Nanobody variants against an ATP-cone domain-containing protein

The target is an ATP-cone domain-containing protein from Candidatus Methanofastidiosa, possibly one domain of a longer chain. Its site is mostly helical, with a nonpolar patch bordered by charged residues.

Target sequence: MTDVIKRDGRRERFDEEKLKASILAAAREAGVMSKRGVEDLIENVSATVIAFSRGKKEVETKTLKDMILTDLDRVEKRISEAWREFDRTKQ

Starting nanobody (VHH, 118 residues): QVQLVESGGGLVQAGGSLRLSCAASGFTLRKRAVAWFRRAPGKEREFVAAINELTGRTFYTDSVKGRFTISRDHAKNTVSLQMNSLRPEDTAVYYCATTKKGSTGFYWGQGTRVTVSA

Modelled complex:
């Protein structure tokens, strides 16, 4: 059972499906869902973060976001750019 | 028919090394994240290391960083964990795991036992 520590210090239960849905939403916003291999990429990136989080009592949101963004920057930057834009407008 | 089989466990003295292997059959590891977990006596399973096959990135829990190296052999369809400078607290059953497509679940191997004596 893993909790996520938000930027403001709030603690929430880590929702693995919500994490995956967030990456998927960024991919849809970037307009790349029809690109070959994007679904496999999303599965792979989310699975690594989920594995990293399992067995930990807590993880910071920043750590999970950095892991995801770094992976996406290497293989499909349009998704990570969409995610960063969302975060910027949310501030 | 997805199957993962770990091997390479055993008894070793502190300071020693072991190399674990995880072989996949019935599927390829080419597009999958692969992770190692461990379960020490009386504890829950914890993350040890992962490799992201699409990006080539590796990830480690803090207590093993600099001592363990995860790597992939695509020709053999295996993932290995090189464990150096072993400590008694590394004693555990080690499991490899890979993703289930379309979910957050994992396929798990049966585990290989590692015992590190003082």
């Amino acid at each position: 059972m893993t909790d996520v520590i938000k930027r403001d210090g709030r603690r929430e239960r880590f929702d693995e499906e919500k994490l995956k849905a967030s990456i998927l939403a960024a991919a849809r916003e970037a307009g790349v869902m029809s690109k070959r291999g994007v679904e496999d990429l999303i599965e792979n990136v989310s699975a690594t973060v989920i594995a990293f989080s399992r067995g930990k009592k807590e993880v910071e949101t920043k750590t999970l976001k950095d892991m995801i963004l770094t992976d996406l920057d290497r293989v499909e930057k349009r998704i990570s750019e969409a995610w960063r834009e969302f975060d910027r407008t949310k501030q | 028919q997805v199957q993962l089989v770990e091997s390479g466990g055993g008894l070793v003295q502190a300071g020693g090394s072991l190399r674990l292997s995880c072989a996949a059959s019935g599927f390829t590891l080419r597009k999958r994240a692969v992770a190692w977990f461990r379960r020490a006596p009386g504890k829950e399973r914890e993350f040890v290391a992962a490799i992201n096959e699409l990006t080539g990135r590796t990830f480690y829990t803090d207590s093993v960083k600099g001592r363990f190296t995860i790597s992939r052999d695509h020709a053999k369809n295996t993932v290995s964990l090189q464990m150096n400078s072993l400590r008694p607290e590394d004693t555990a059953v080690y499991y490899c795991a890979t993703t289930k497509k379309g979910s957050t679940g994992f396929y798990w191997g049966q585990g290989t036992r590692v015992t590190v004596s003082a």

All structures and outcomes here come from computational predictions of the interface, not from measurements. Residues are numbered sequentially along each chain, without an antibody numbering scheme.

1. The first mutant has valine in place of Phe106, a CDR3 residue resting on target Ile50, Ala51 and Arg54. Relative to the starting design, the predicted interaction is far weaker. No reliable bound arrangement emerges, probably because valine is too short to cover this patch. Phe106 stays.

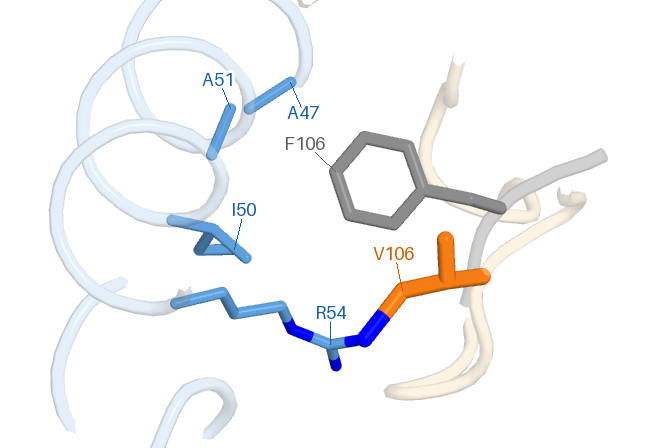
Valine in place of Phe106, with the old side chain gray, the new one orange, and target Ala47, Ile50, Ala51 and Arg54 blue. In every panel, a dashed line is a polar contact in that particular model; the text follows the consensus of the predictions, so the two can differ.

2. Isoleucine goes in place of Leu54, which lies in CDR2 against target Leu41 and Asn44. With it, the binder is predicted to grip better, and this mutant becomes the running best. Its partners are unchanged, so the contacts do not explain the gain.

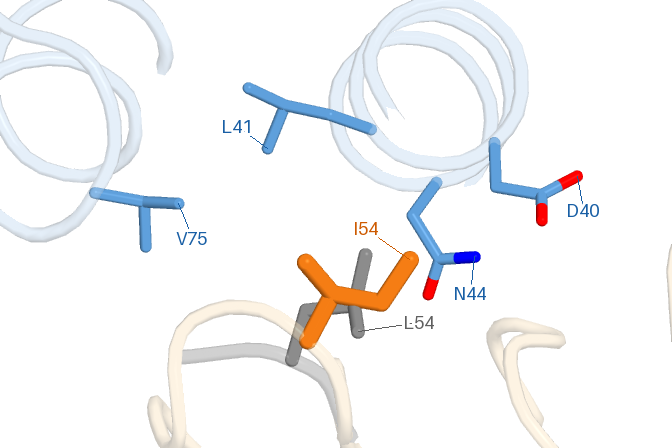
Isoleucine in place of Leu54, with target Asp40, Leu41, Asn44 and Val75.

3. This mutant has asparagine in place of Gly56 (CDR2) and arginine in place of Gly102 (CDR3). The first glycine grazes target Arg74, the second target Lys20 and Glu43. The swaps are expected to leave an equally good binder. Both new residues remain marginal, apparently adding little, and neither is kept.

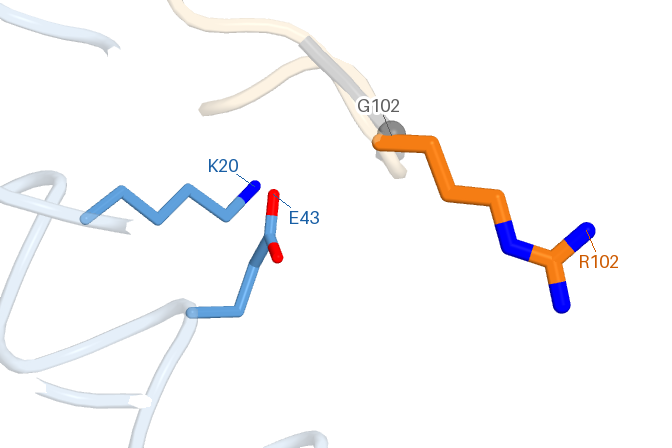
Arginine in place of Gly102, with target Lys20 and Glu43.

4. Isoleucine goes in place of Ser103, a CDR3 residue skimming target Glu17, Lys20 and Glu43. Relative to the running best, the modelled interaction is weaker. Isoleucine only brushes the latter two, and binder Ala33 loses its hold on target Asn44. A greasy side chain probably suits this charged edge poorly.

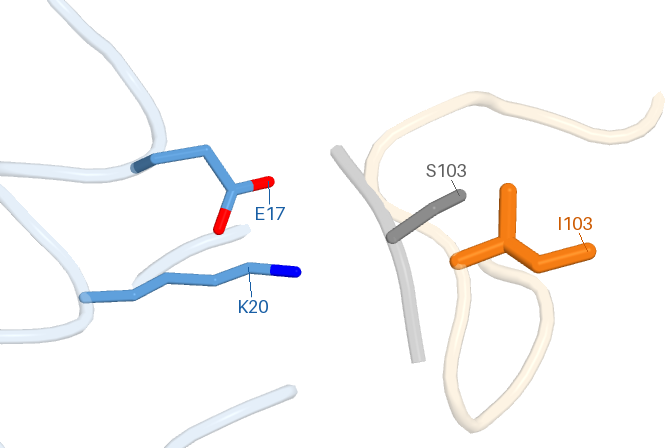
Isoleucine in place of Ser103, with target Glu17 and Lys20.

5. Next is tyrosine in place of Lys31 in CDR1, which lies against target Asp40 and has a backbone hydrogen bond with target Asn44. The predicted grip is worse. The bond survives but the aspartate contact goes, suggesting that positive charge is useful here.

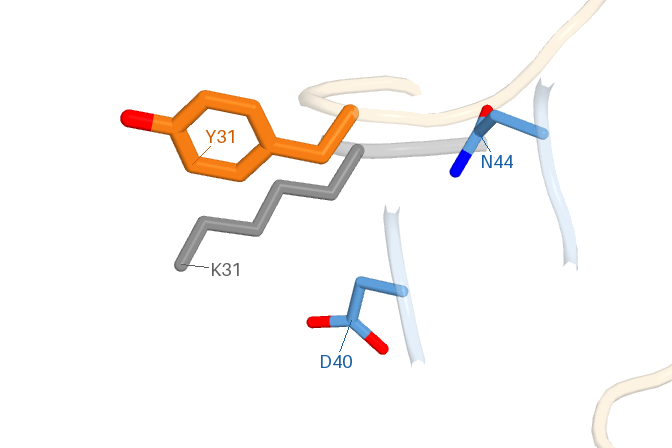
Tyrosine in place of Lys31, with target Asp40 and Asn44.

6. Asparagine goes in place of Ile54, which touches target Leu41 and Asn44. The swap is predicted to leave binding about equal, so isoleucine stays. Asparagine still meets Leu41 and hydrogen-bonds to Asn44, perhaps offsetting the bonds that binder Thr55 loses with target Asp71 and Arg74.

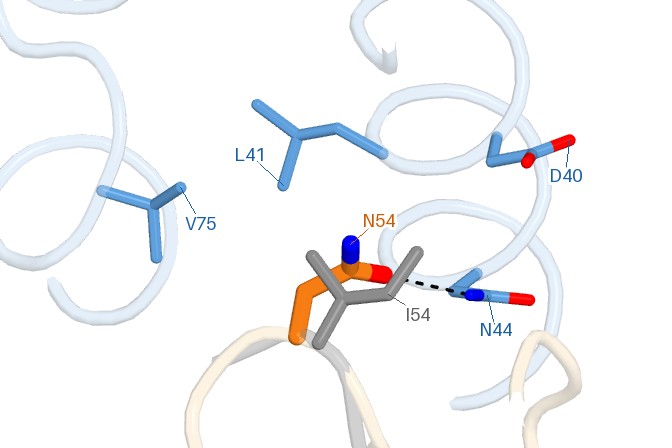
Asparagine in place of Ile54, with target Asp40, Leu41, Asn44 and Val75.

7. This mutant has isoleucine in place of Phe59, a CDR2 residue covering target Thr48 and Met67. The computed interaction is neither stronger nor weaker, and Phe59 stays. Isoleucine reaches the same partners, so a ring seems unnecessary.

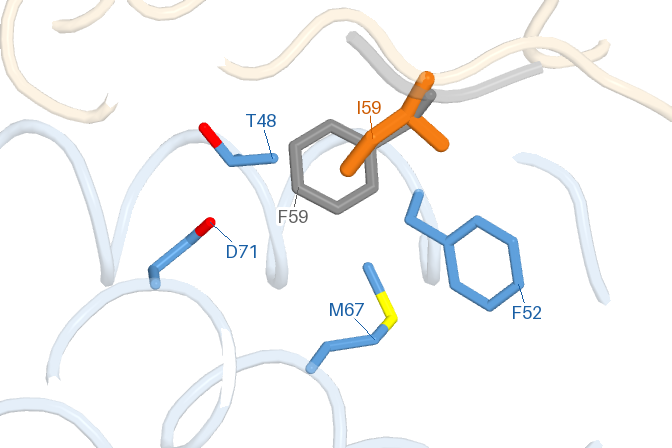
Isoleucine in place of Phe59, with target Thr48, Phe52, Met67 and Asp71.

8. Tyrosine goes in place of Ala50, a CDR2 residue just within reach of target Thr48. With it, the binder is predicted to grip far worse. The complex cannot be modelled with confidence, plausibly because there is no room for the ring.

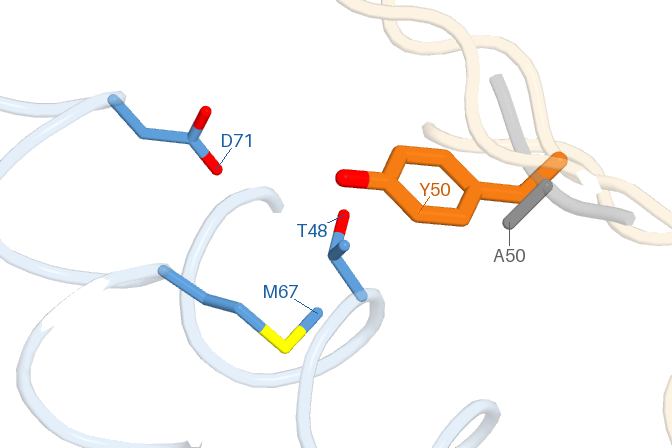
Tyrosine in place of Ala50, with target Thr48, Met67 and Asp71.

9. Arginine goes in place of Phe59, over target Thr48 and Met67. The swap is expected to leave an equally good binder and is not kept. Arginine retains that packing, hydrogen-bonds to the Met67 backbone and forms a salt bridge with target Asp71. Losses elsewhere, including the bond from binder Thr55 to that aspartate, may cancel the benefit.

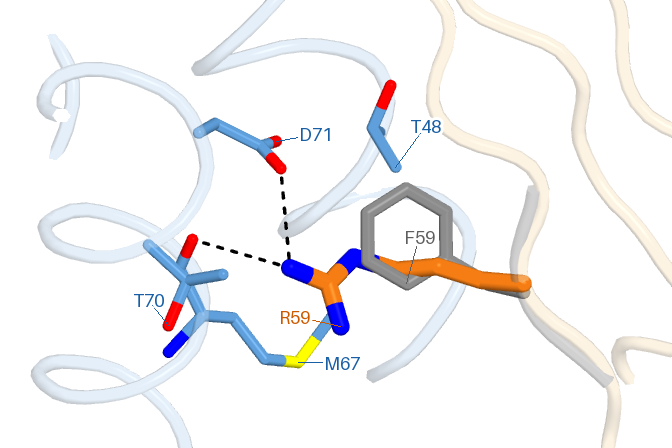
Arginine in place of Phe59, with target Thr48, Met67, Thr70 and Asp71.

10. This mutant has tyrosine in place of Ala33 in CDR1, which meets target Asn44 through packing and a backbone hydrogen bond. Relative to the running best, the predicted interaction is weaker. Tyrosine instead reaches target Ala47, Thr48 and Ala51, while binder Thr99 loses target Ala47. The ring may crowd its neighbours.

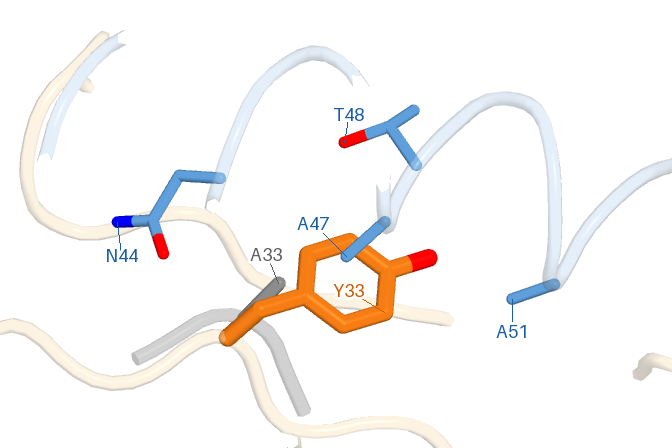
Tyrosine in place of Ala33, with target Asn44, Ala47, Thr48 and Ala51.

11. Lysine goes in place of Arg32, a CDR1 residue that grazes target Asn44. The modelled grip is about the same, and arginine stays. Lysine preserves both the light contact and the charge, which probably explains the tie.

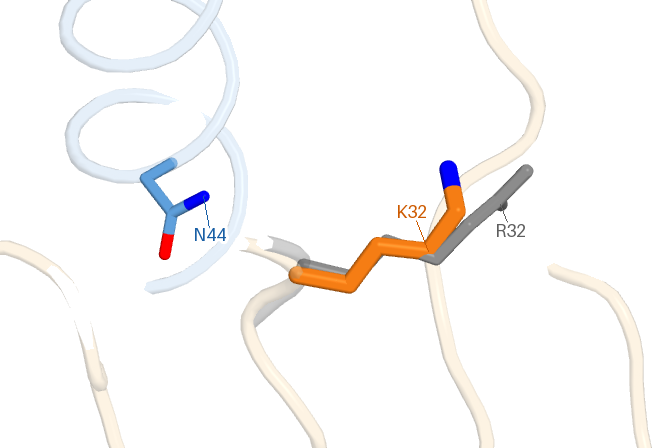
Lysine in place of Arg32, with target Asn44.

12. Methionine goes in place of Phe59, which rests on target Thr48 and Met67. The swap is predicted to leave a weaker binder. Methionine keeps those partners and adds target Phe52, but binder Arg57 no longer packs against target Asp71. That loss, unseen with isoleucine or arginine here, may contribute.

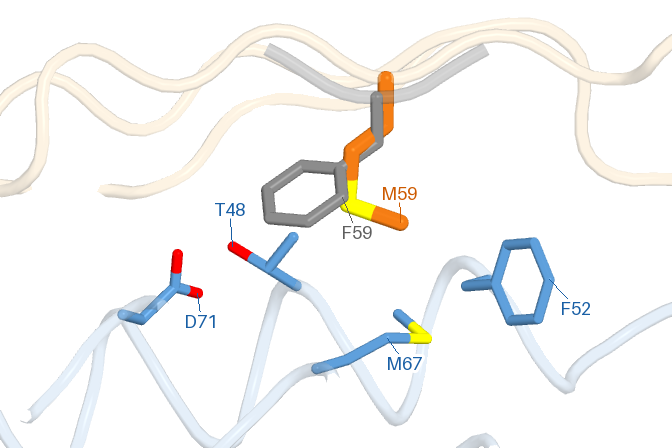
Methionine in place of Phe59, with target Thr48, Phe52, Met67 and Asp71.

13. CDR3 receives histidine in place of Thr99, which touches target Ala47, and threonine in place of Ser103, which skims target Glu17, Lys20 and Glu43. The predicted interaction is far stronger, making this the running best. Histidine keeps Ala47, meets Glu43 and hydrogen-bonds to target Asn44, while threonine gains a backbone hydrogen bond with Lys20. Binder Lys101 also forms a salt bridge with target Asp40. A fuller polar network probably helps, though neither mutation can be credited alone.

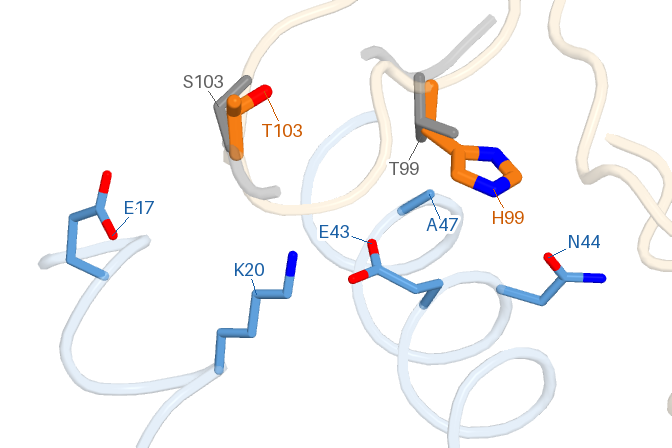
Histidine in place of Thr99 and threonine in place of Ser103, with target Glu17, Lys20, Glu43, Asn44 and Ala47.

14. Phenylalanine goes in place of Ile54, now against target Asp40, Leu41 and Asn44. The binder is predicted to grip about the same, so isoleucine stays. The ring also reaches target Val75, but binder Asn52 loses packing on target Asn44 and Thr48, possibly an even trade.

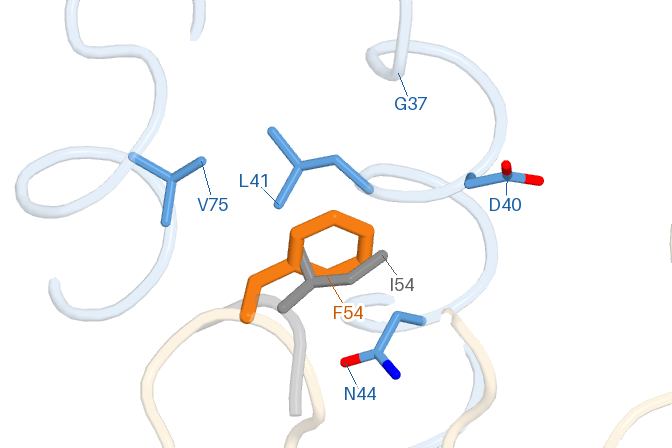
Phenylalanine in place of Ile54, with target Asp40, Leu41, Asn44 and Val75.

15. This mutant has threonine in place of Arg32, which brushes target Asn44. The swap is expected to leave a weaker binder. Threonine is equally peripheral, and that asparagine trades a hydrogen bond with binder Asn52 for one with binder Ala33. Since lysine is tolerated, positive charge may matter near this acidic helix.

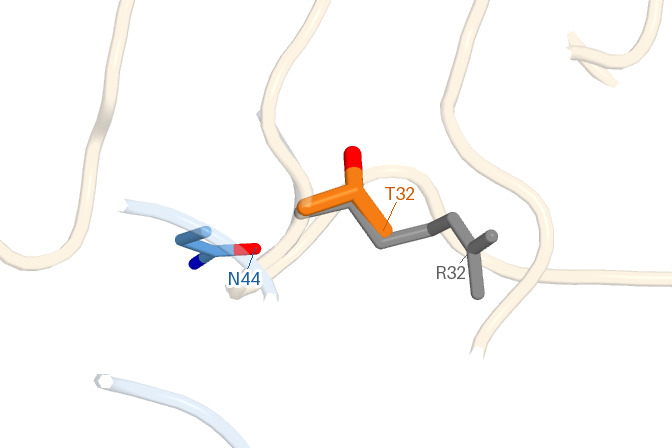
Threonine in place of Arg32, with target Asn44.

16. Glutamine goes in place of Arg57 (CDR2), and glutamate in place of Thr103. On the target, the arginine forms a salt bridge with Asp71, bonds to the Met67 backbone and touches Thr70 and the like-charged Arg74; the threonine has a backbone bond with Lys20. Relative to the running best, the computed interaction is weaker. Glutamine hydrogen-bonds to Arg74 but lacks the salt bridge and Met67 bond, while glutamate scarcely reaches Lys20. Either mutation could be responsible.

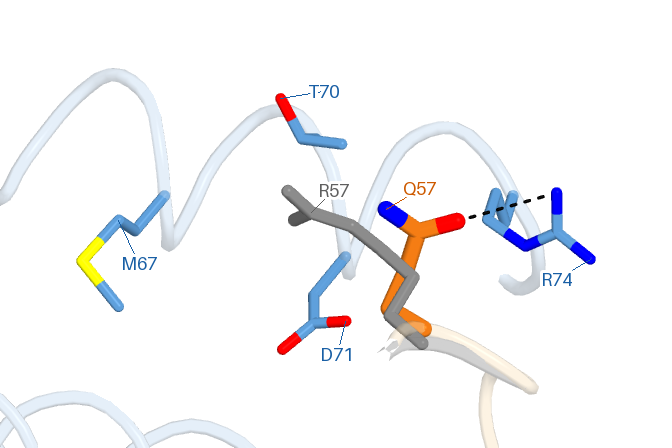
Glutamine in place of Arg57, with target Met67, Thr70, Asp71 and Arg74.

17. This mutant has glycine in place of Arg57, the salt-bridge partner of target Asp71, and glutamine in place of Phe106, which covers target Ala47, Ile50, Ala51 and Arg54. The predicted grip is far worse. Glycine hardly meets the target, and glutamine holds only Arg54, by packing and a hydrogen bond. Lost charge pairing and nonpolar cover are likely causes, in unknown proportions.

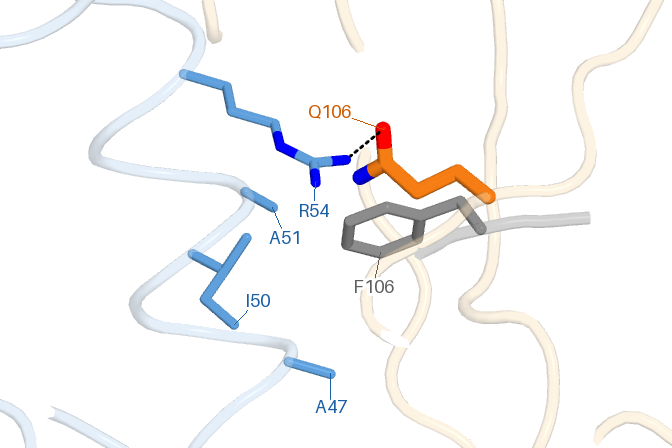
Glutamine in place of Phe106, with target Ala47, Ile50, Ala51 and Arg54.

18. Glycine goes in place of Glu53, a CDR2 residue with no consistent target contact. The swap is predicted to leave a stronger binder, which becomes the running best. Both Gly53 and binder Ala33 gain backbone hydrogen bonds with target Asn44, and binder Asn52 shifts its bond to target Asp71. Glycine may let the loop settle closer, and removing a negative charge may also help.

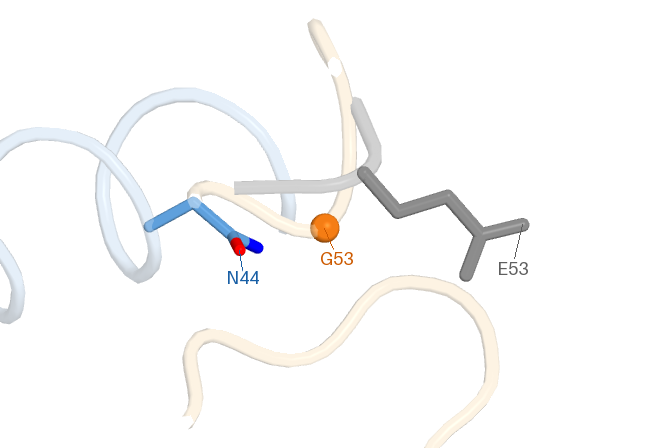
Glycine in place of Glu53, with target Asn44.

19. Threonine goes in place of Ala33, which holds target Asn44, and isoleucine in place of Thr104 (CDR3), which touches target Glu16, Glu17 and Ile50 and has a backbone bond with target Arg54. The predicted interaction is neither stronger nor weaker, and the pair is not kept. Thr33 adds hydrogen bonding to Asn44 and packing on target Ala47 and Thr48, while Ile104 keeps its neighbours but loses a hydrogen bond to Glu17. These effects may cancel.

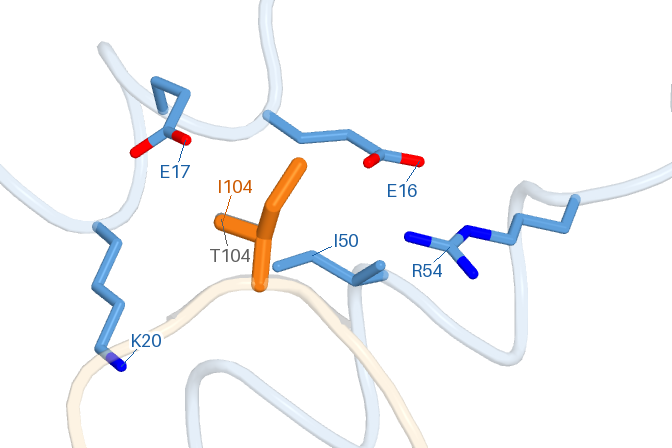
Isoleucine in place of Thr104, with target Glu16, Glu17, Lys20, Ile50 and Arg54.

The best design overall is mutant 18, carrying Gly53, Ile54, His99 and Thr103. It has a confidently modelled interface and is predicted to bind far better than the start.

Final sequence: QVQLVESGGGLVQAGGSLRLSCAASGFTLRKRAVAWFRRAPGKEREFVAAINGITGRTFYTDSVKGRFTISRDHAKNTVSLQMNSLRPEDTAVYYCATHKKGTTGFYWGQGTRVTVSA

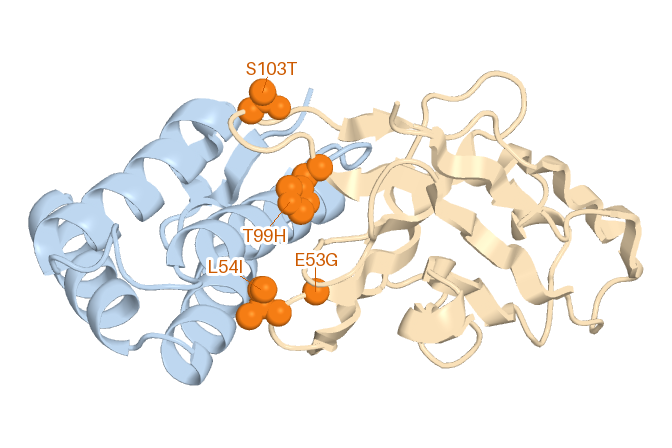
The final complex, with the target pale blue, the binder pale orange and side chains that differ from the start as orange spheres.

The predictions favor a large nonpolar side chain, Phe106, over target Ala47, Ile50 and Ala51, with binder framework residues Phe37 and Phe47 alongside. They favor positive charge facing the target's acids: binder Arg57 at target Asp71, binder Lys101 at target Asp40, and probably basic residues at binder positions 31 and 32. Target Asn44 is a hub for backbone hydrogen bonds, served by binder Lys31 and the small Ala33 and Gly53. In CDR3, His99 and Thr103 are favored as a pair.

Binder position 54 does about equally well with isoleucine, asparagine or phenylalanine, and position 59 with phenylalanine, isoleucine or arginine. The predictions argue against leucine at 54, methionine at 59, tyrosine at 33 or 50, glutamate at 53, isoleucine at 103 and a small side chain at 106. Extra contacts at one position often bring no predicted gain when neighbouring residues lose theirs.